Mutating an antibody Fv against the protein component of ribonuclease P

The target was the protein component of bacterial ribonuclease P, the enzyme that matures the 5′ ends of transfer RNAs. The antibody Fv sat on a site made of neighboring loops and the helices and strands around them.

Target sequence: MNAVSSQTFPKYLRLQNTLDFKRIFAHGYRENLEFIKIISLENSFEFPRLGIVAGKKNLPKAVLRTKFKRVLREIFRKNKHNLSSKDYIAISTKKIKDIGSSYSGKDFERFIEGIH

Starting Fv: VH: EVQLVESGGGLVQPGGSLRLSCAASGLPGSGRGMSWVRQAPGKGLEWVSVFASETLEYNADSVKGRFTISRDNSKNTLYLQMNSLRAEDTAVYYCARPPKKPKTRVWGQGTTVTVSS VL: DIQMTQSPSSLSASVGDRVTITCRASQSYSNLLNWYQQKPGKAPKLLIYAGRRLRSGVPSRFSGSGSGTDFTLTISSLQPEDFAIYYCQELGDPPYQGTFGPGTKVDIK

Modelled complex:
Amino acid sequence: MNAVSSQTFPKYLRLQNTLDFKRIFAHGYRENLEFIKIISLENSFEFPRLGIVAGKKNLPKAVLRTKFKRVLREIFRKNKHNLSSKDYIAISTKKIKDIGSSYSGKDFERFIEGIH
Amino acid sequence: EVQLVESGGGLVQPGGSLRLSCAASGLPGSGRGMSWVRQAPGKGLEWVSVFASETLEYNADSVKGRFTISRDNSKNTLYLQMNSLRAEDTAVYYCARPPKKPKTRVWGQGTTVTVSS
Amino acid sequence: DIQMTQSPSSLSASVGDRVTITCRASQSYSNLLNWYQQKPGKAPKLLIYAGRRLRSGVPSRFSGSGSGTDFTLTISSLQPEDFAIYYCQELGDPPYQGTFGPGTKVDIK
């Protein structure tokens, strides 16, 4: 009876297409944390959305990229009621091992707690 | 709590100009988008203009070239400069912005613009 | 431009009635939309987001259904405080430019 990972992060909360990513990269507000960078831009949807950039340079193995995404999606899902109605891109910025995925999650939680 | 107060509405002749202000309190304006939505008498809602960031803004086709949105972060105030006003611009103008937490978008009380001879 | 219709344009109903309002968009890039309630002299209030999601603090008698271009708002048991105009808004692409529907006025019998 365990939830499937794709069902814990519904599609409507995801940044879906290249144009969304390009717009947010071009015009968004940036915050650098230790293990991730957050870029965000207001939307008109009345709910937040999340996109994740897990680059091969910092996360060379597929299992590391999958774990990074899963950790950030879970934190987003649990905390979406505390997020503004913005589009958020979370980007890995340091080479990460299994312990590093936990630190990226802590960075994201800290970011969410600091939103004003 | 975020509060938005619109001002600057009034009676103006066709072809005239007005500048609307939306003063925000309770949160700094920087890092947040803000928008203008209007409602003509007896009509529905129409989005007018959006300030998404310092480098990104949108205007509805009906007002493009006539209305300019801007923000003064030091005053936490959004502006809508309305030029070449027409009778169809007559409406209550609301400003809106998302709050810090997942409450509904905060709307002001509105300011009335009447364009009439 | 996206054309939005709502049906009916107005209705009268009694307290306790089930009320159904429909919204149709000529096309939809997101396949989702929001529902708002507006009382006279007040700003709109969000009820339903992303097609069927109930905003926190909105009574459970409100529900949304549908996807793509056809959406429904249902009030399962109309209450005296539900007299208002109800608007749908398609979610825009880019996200800042969503078109509102023309509204449905709900009056008490």

The target loop from E42 to P48 formed the heart of the site, with Y12, the region from R23 to Y29, the stretch from K80 to K86 and the C-terminus completing it. Numbering is sequential along each chain, with no antibody scheme applied; antibody residues are marked VH or VL, and unmarked residues belong to the target. All structures and effects on binding were predicted computationally, and none was measured.

With the starting design as parent, VL L32K greatly reduced predicted binding. This CDR-L1 leucine had rested against target Y12, and with lysine the Fv could not be placed reliably. A charged side chain was probably a poor partner for that aromatic surface.

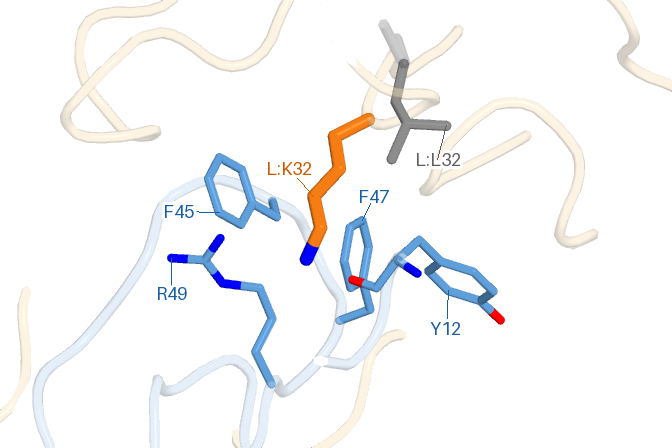
VL L32K is shown with target Y12, F45, F47 and R49, with the old side chain gray, the new one orange and target residues blue. Throughout, dashed lines are the polar contacts of just the one model drawn; the text goes by what most predictions agree on, which may be fewer bonds.

VH P102G, in CDR-H3, was predicted to be tolerated, with no real gain, so the parent was kept. Proline had lain against target H81 and N82, whereas glycine made a main-chain hydrogen bond with the L83 backbone. VH R71 lost its bond to Y29, and VH K100 its contacts with S84 and I115, so gains and losses may have cancelled.

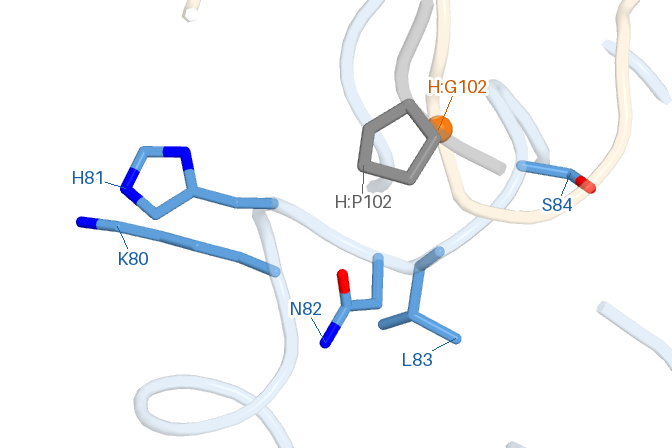
VH P102G is shown beside target K80 through S84.

VH P98K was predicted to be severely damaging. The proline, near the start of CDR-H3, had packed against target E42. Although lysine could in principle pair with that glutamate, no dependable complex emerged, suggesting that the ring's shape mattered more than a complementary charge.

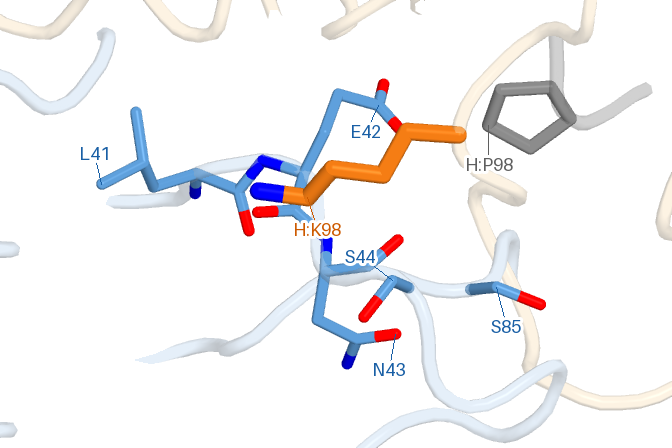
VH P98K is shown with target L41 through S44 and S85.

VH P102R left predicted binding essentially unchanged and was not kept. Arginine packed against target N82 and hydrogen-bonded to it, but gave up the proline's contact with H81. VH P99 gained packing on S85, while VH K100 let go of S84 and I115. Target K86 lost its bond to VH G31 and lay near the like charge of VH R32. The exchange appeared roughly even.

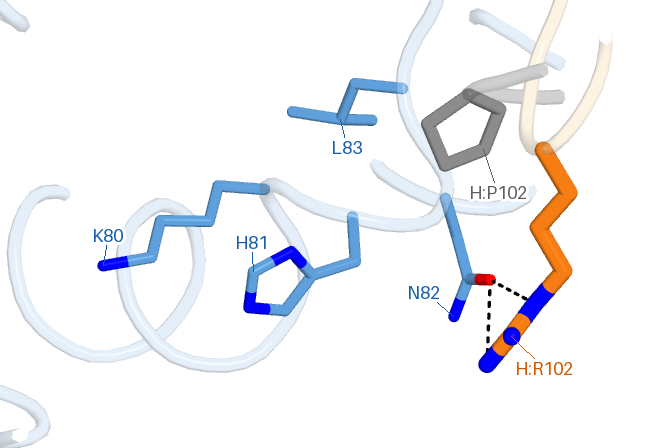
VH P102R is shown beside target K80 through L83.

VL Y49L came out far behind in the prediction. This framework tyrosine had leaned on target F47, and the leucine variant had no convincing binding mode. A branched aliphatic group presumably could not reproduce the fit between the aromatic rings.

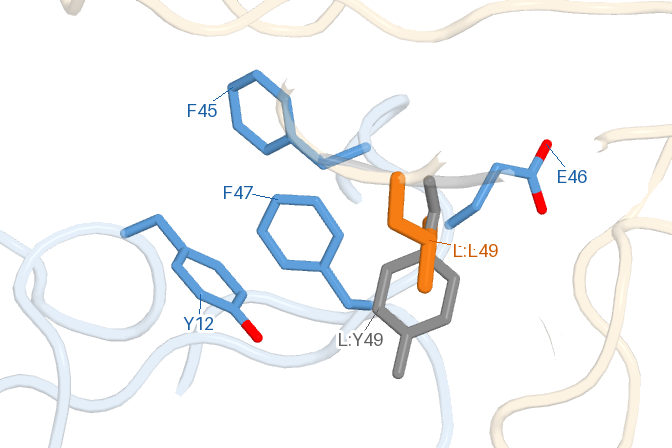
VL Y49L is shown with target Y12, F45, E46 and F47.

VH R105S was predicted to destabilize the complex greatly. The CDR-H3 arginine had held target E46 through a salt bridge, packing and a main-chain hydrogen bond, and had also bonded to the N43 backbone. Serine has neither the reach nor the charge, which probably explains why the Fv's placement became uncertain.

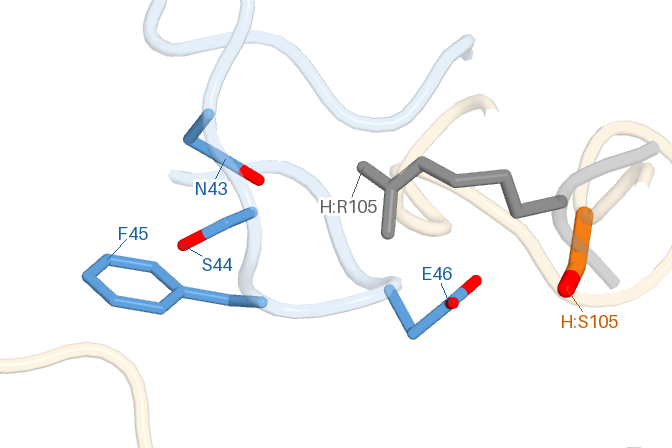
VH R105S is shown against target N43 through E46.

With VH P98V, predicted binding fell sharply. No trustworthy complex was found once valine replaced the proline against target E42. Since a small hydrophobic residue fared as poorly as lysine, proline's restraint on the CDR-H3 backbone seemed the likely requirement.

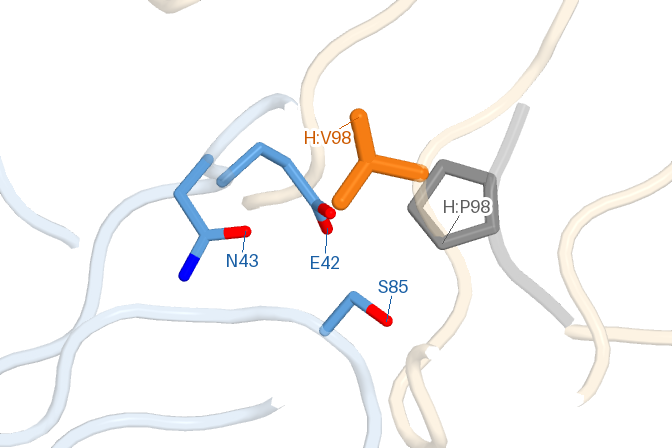
VH P98V is shown with target E42, N43 and S85.

VL P95Q, in CDR-L3, reduced predicted binding. Proline had touched target R23 and F45 and bonded through its backbone to S44; glutamine retained only the R23 contact. VL P94 took up packing on R23 and F45, but VL Y96 lost its hold on E42 and N43. The loop apparently rearranged at a net cost.

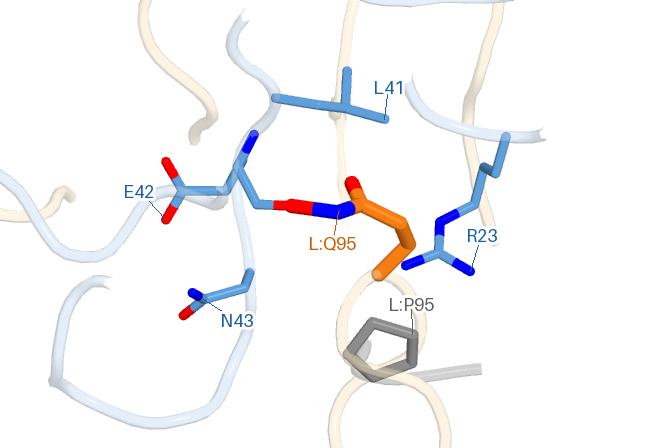
VL P95Q is shown with target R23 and L41 through N43.

VH R105Y was strongly damaging in the prediction. The arginine's network with target N43 and E46 gave way to a complex that could not be modelled with confidence. Taken with the serine result, this suggested that neither bulk nor a hydroxyl could replace a long, positive side chain.

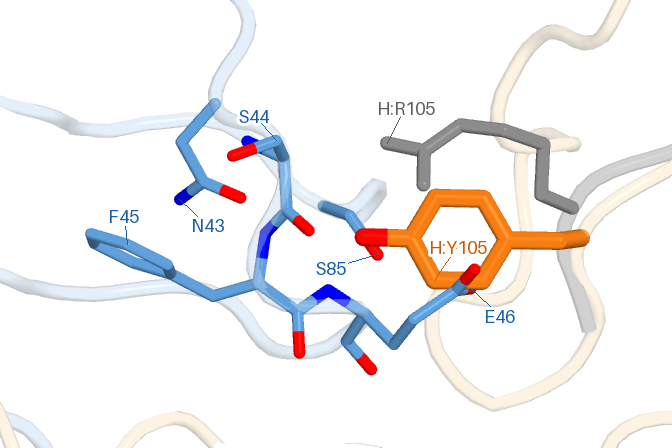
VH R105Y is shown with target N43 through E46 and S85.

VH T104I, also in CDR-H3, fell far behind the parent in the prediction. Threonine had only grazed target E46, yet isoleucine left the Fv without a well-defined placement. The contacts did not explain so large an effect, though a change in loop conformation is possible.

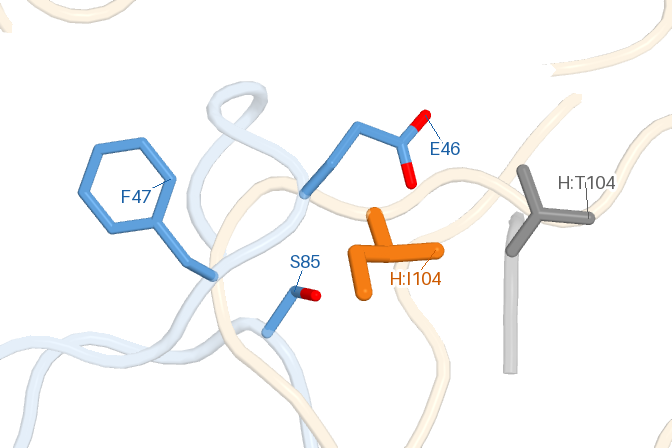
VH T104I is shown with target E46, F47 and S85.

VL L91P improved predicted binding, and this variant became the parent. The CDR-L3 leucine had contacted target F45 and F47, while proline kept only F45. Around it, VL L32 gained packing on F45, VL G92 a backbone hydrogen bond to S44, and VL P94 contact with R23. Meanwhile VL P95 left R23 and F45, and VL Y96 lost its bond to the E42 backbone. The benefit probably came from reseating the loop as a whole.

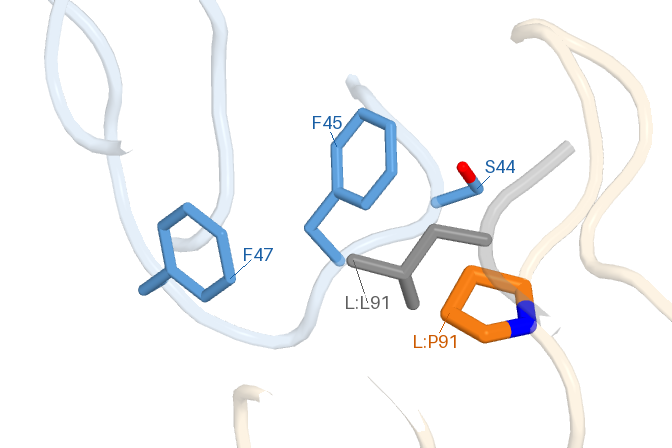
VL L91P is shown with target S44, F45 and F47.

On that parent, VH E54I was predicted to destabilize the complex. The CDR-H2 glutamate had hydrogen-bonded to target Y29, whereas isoleucine found no lasting partner. VH R71 also lost its bond to Y29, VL A50 its packing on Y12, and VL Q97 its bond to the N43 backbone. New backbone bonds from VH A52 to Y29 and VL P94 to R23 apparently did not compensate. A polar side chain seemed better suited beside Y29.

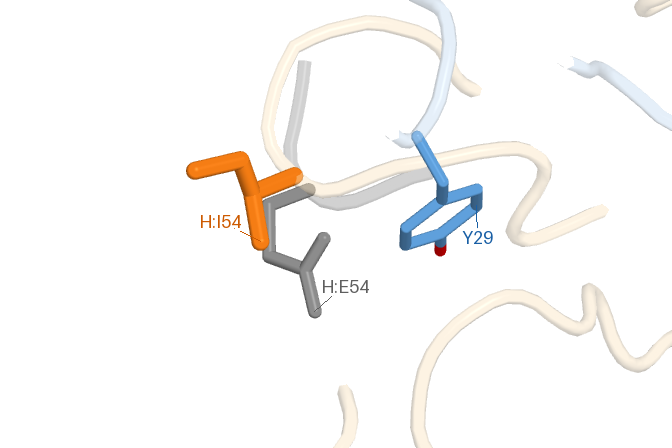
VH E54I is shown beside target Y29.

VH P102W came out ahead in the prediction and was carried forward with VL L91P. The parent's proline had touched target H81, N82 and L83. Tryptophan packed among L13, F47, P48, K80 and H81, hydrogen-bonded to the E46 backbone, and made main-chain bonds with H81 and L83. Elsewhere, VH K101 gained a bond to N82, and VH E54 and VL L32 gained packing on Y29 and Y12, respectively. The broad indole probably filled a partly hydrophobic recess that proline, glycine and arginine had left unused.

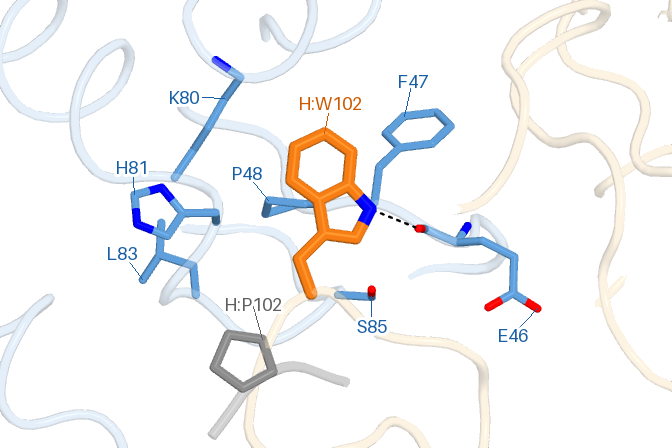
VH P102W is shown with target E46, F47, P48, K80, H81, L83 and S85.

VL P91A lowered predicted binding relative to this new parent. Proline by now contacted both target S44 and F45, but alanine reached only F45. VL Y49 gained contact with Y12 as VL L32 lost it, and the backbone bond from VH G33 to E42 disappeared. With both leucine and alanine trailing proline, the ring's constraint on CDR-L3 looked more important than size alone.

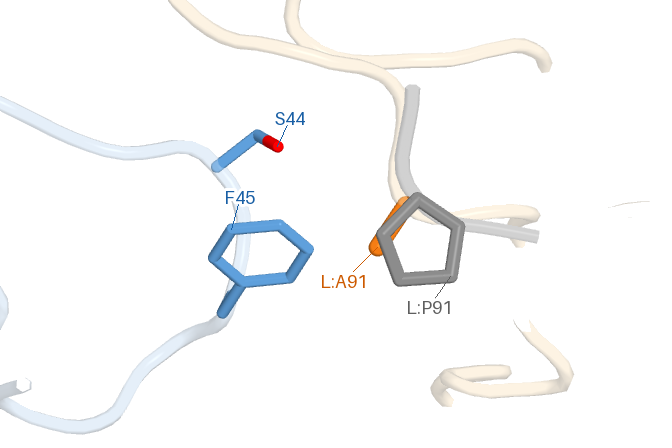
VL P91A is shown with target S44 and F45.

VL Y49W was predicted to be highly damaging. Tryptophan still lay against target F47, as tyrosine had, but VL A50 lost contact with Y12 and VL P91 with S44. The larger ring may have shifted VL, although these modest changes hardly accounted for the size of the effect. Together with the leucine result, this pointed to a need for an aromatic ring of tyrosine's dimensions.

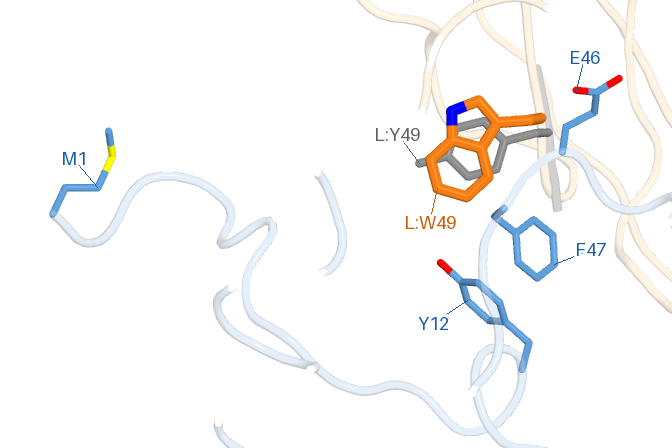
VL Y49W is shown with target M1, Y12, E46 and F47.

The best design overall was VL L91P/VH P102W. It came out far ahead of the starting Fv in the prediction, with moderate confidence in its modelled interface.

Final Fv: VH: EVQLVESGGGLVQPGGSLRLSCAASGLPGSGRGMSWVRQAPGKGLEWVSVFASETLEYNADSVKGRFTISRDNSKNTLYLQMNSLRAEDTAVYYCARPPKKWKTRVWGQGTTVTVSS VL: DIQMTQSPSSLSASVGDRVTITCRASQSYSNLLNWYQQKPGKAPKLLIYAGRRLRSGVPSRFSGSGSGTDFTLTISSLQPEDFAIYYCQEPGDPPYQGTFGPGTKVDIK

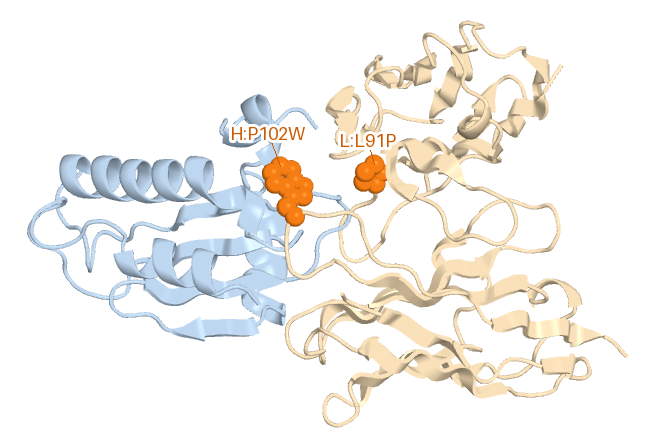
The whole final complex is shown with the target pale blue, the Fv pale orange, and the VL L91P/VH P102W side chains as orange spheres.

The predictions favored a binder that surrounded the target's E42 to P48 loop with matching chemistry. Its acidic residues called for a long, positive side chain at VH 105, where arginine formed salt bridges with E42 and E46 in the final model. The aromatic patch of Y12, F45 and F47 favored leucine at VL 32 and tyrosine at VL 49, and the space bordered by L13, F47, P48 and H81 suited tryptophan at VH 102. Prolines were preferred at VH 98, VL 91 and VL 95, probably for loop shape, as was a hydrogen-bonding glutamate at VH 54 beside Y29. The predictions argued against replacing those prolines, putting lysine at VL 32, removing the charge at VH 105, resizing VL Y49, or exchanging the polar VH E54 or VH T104 for isoleucine.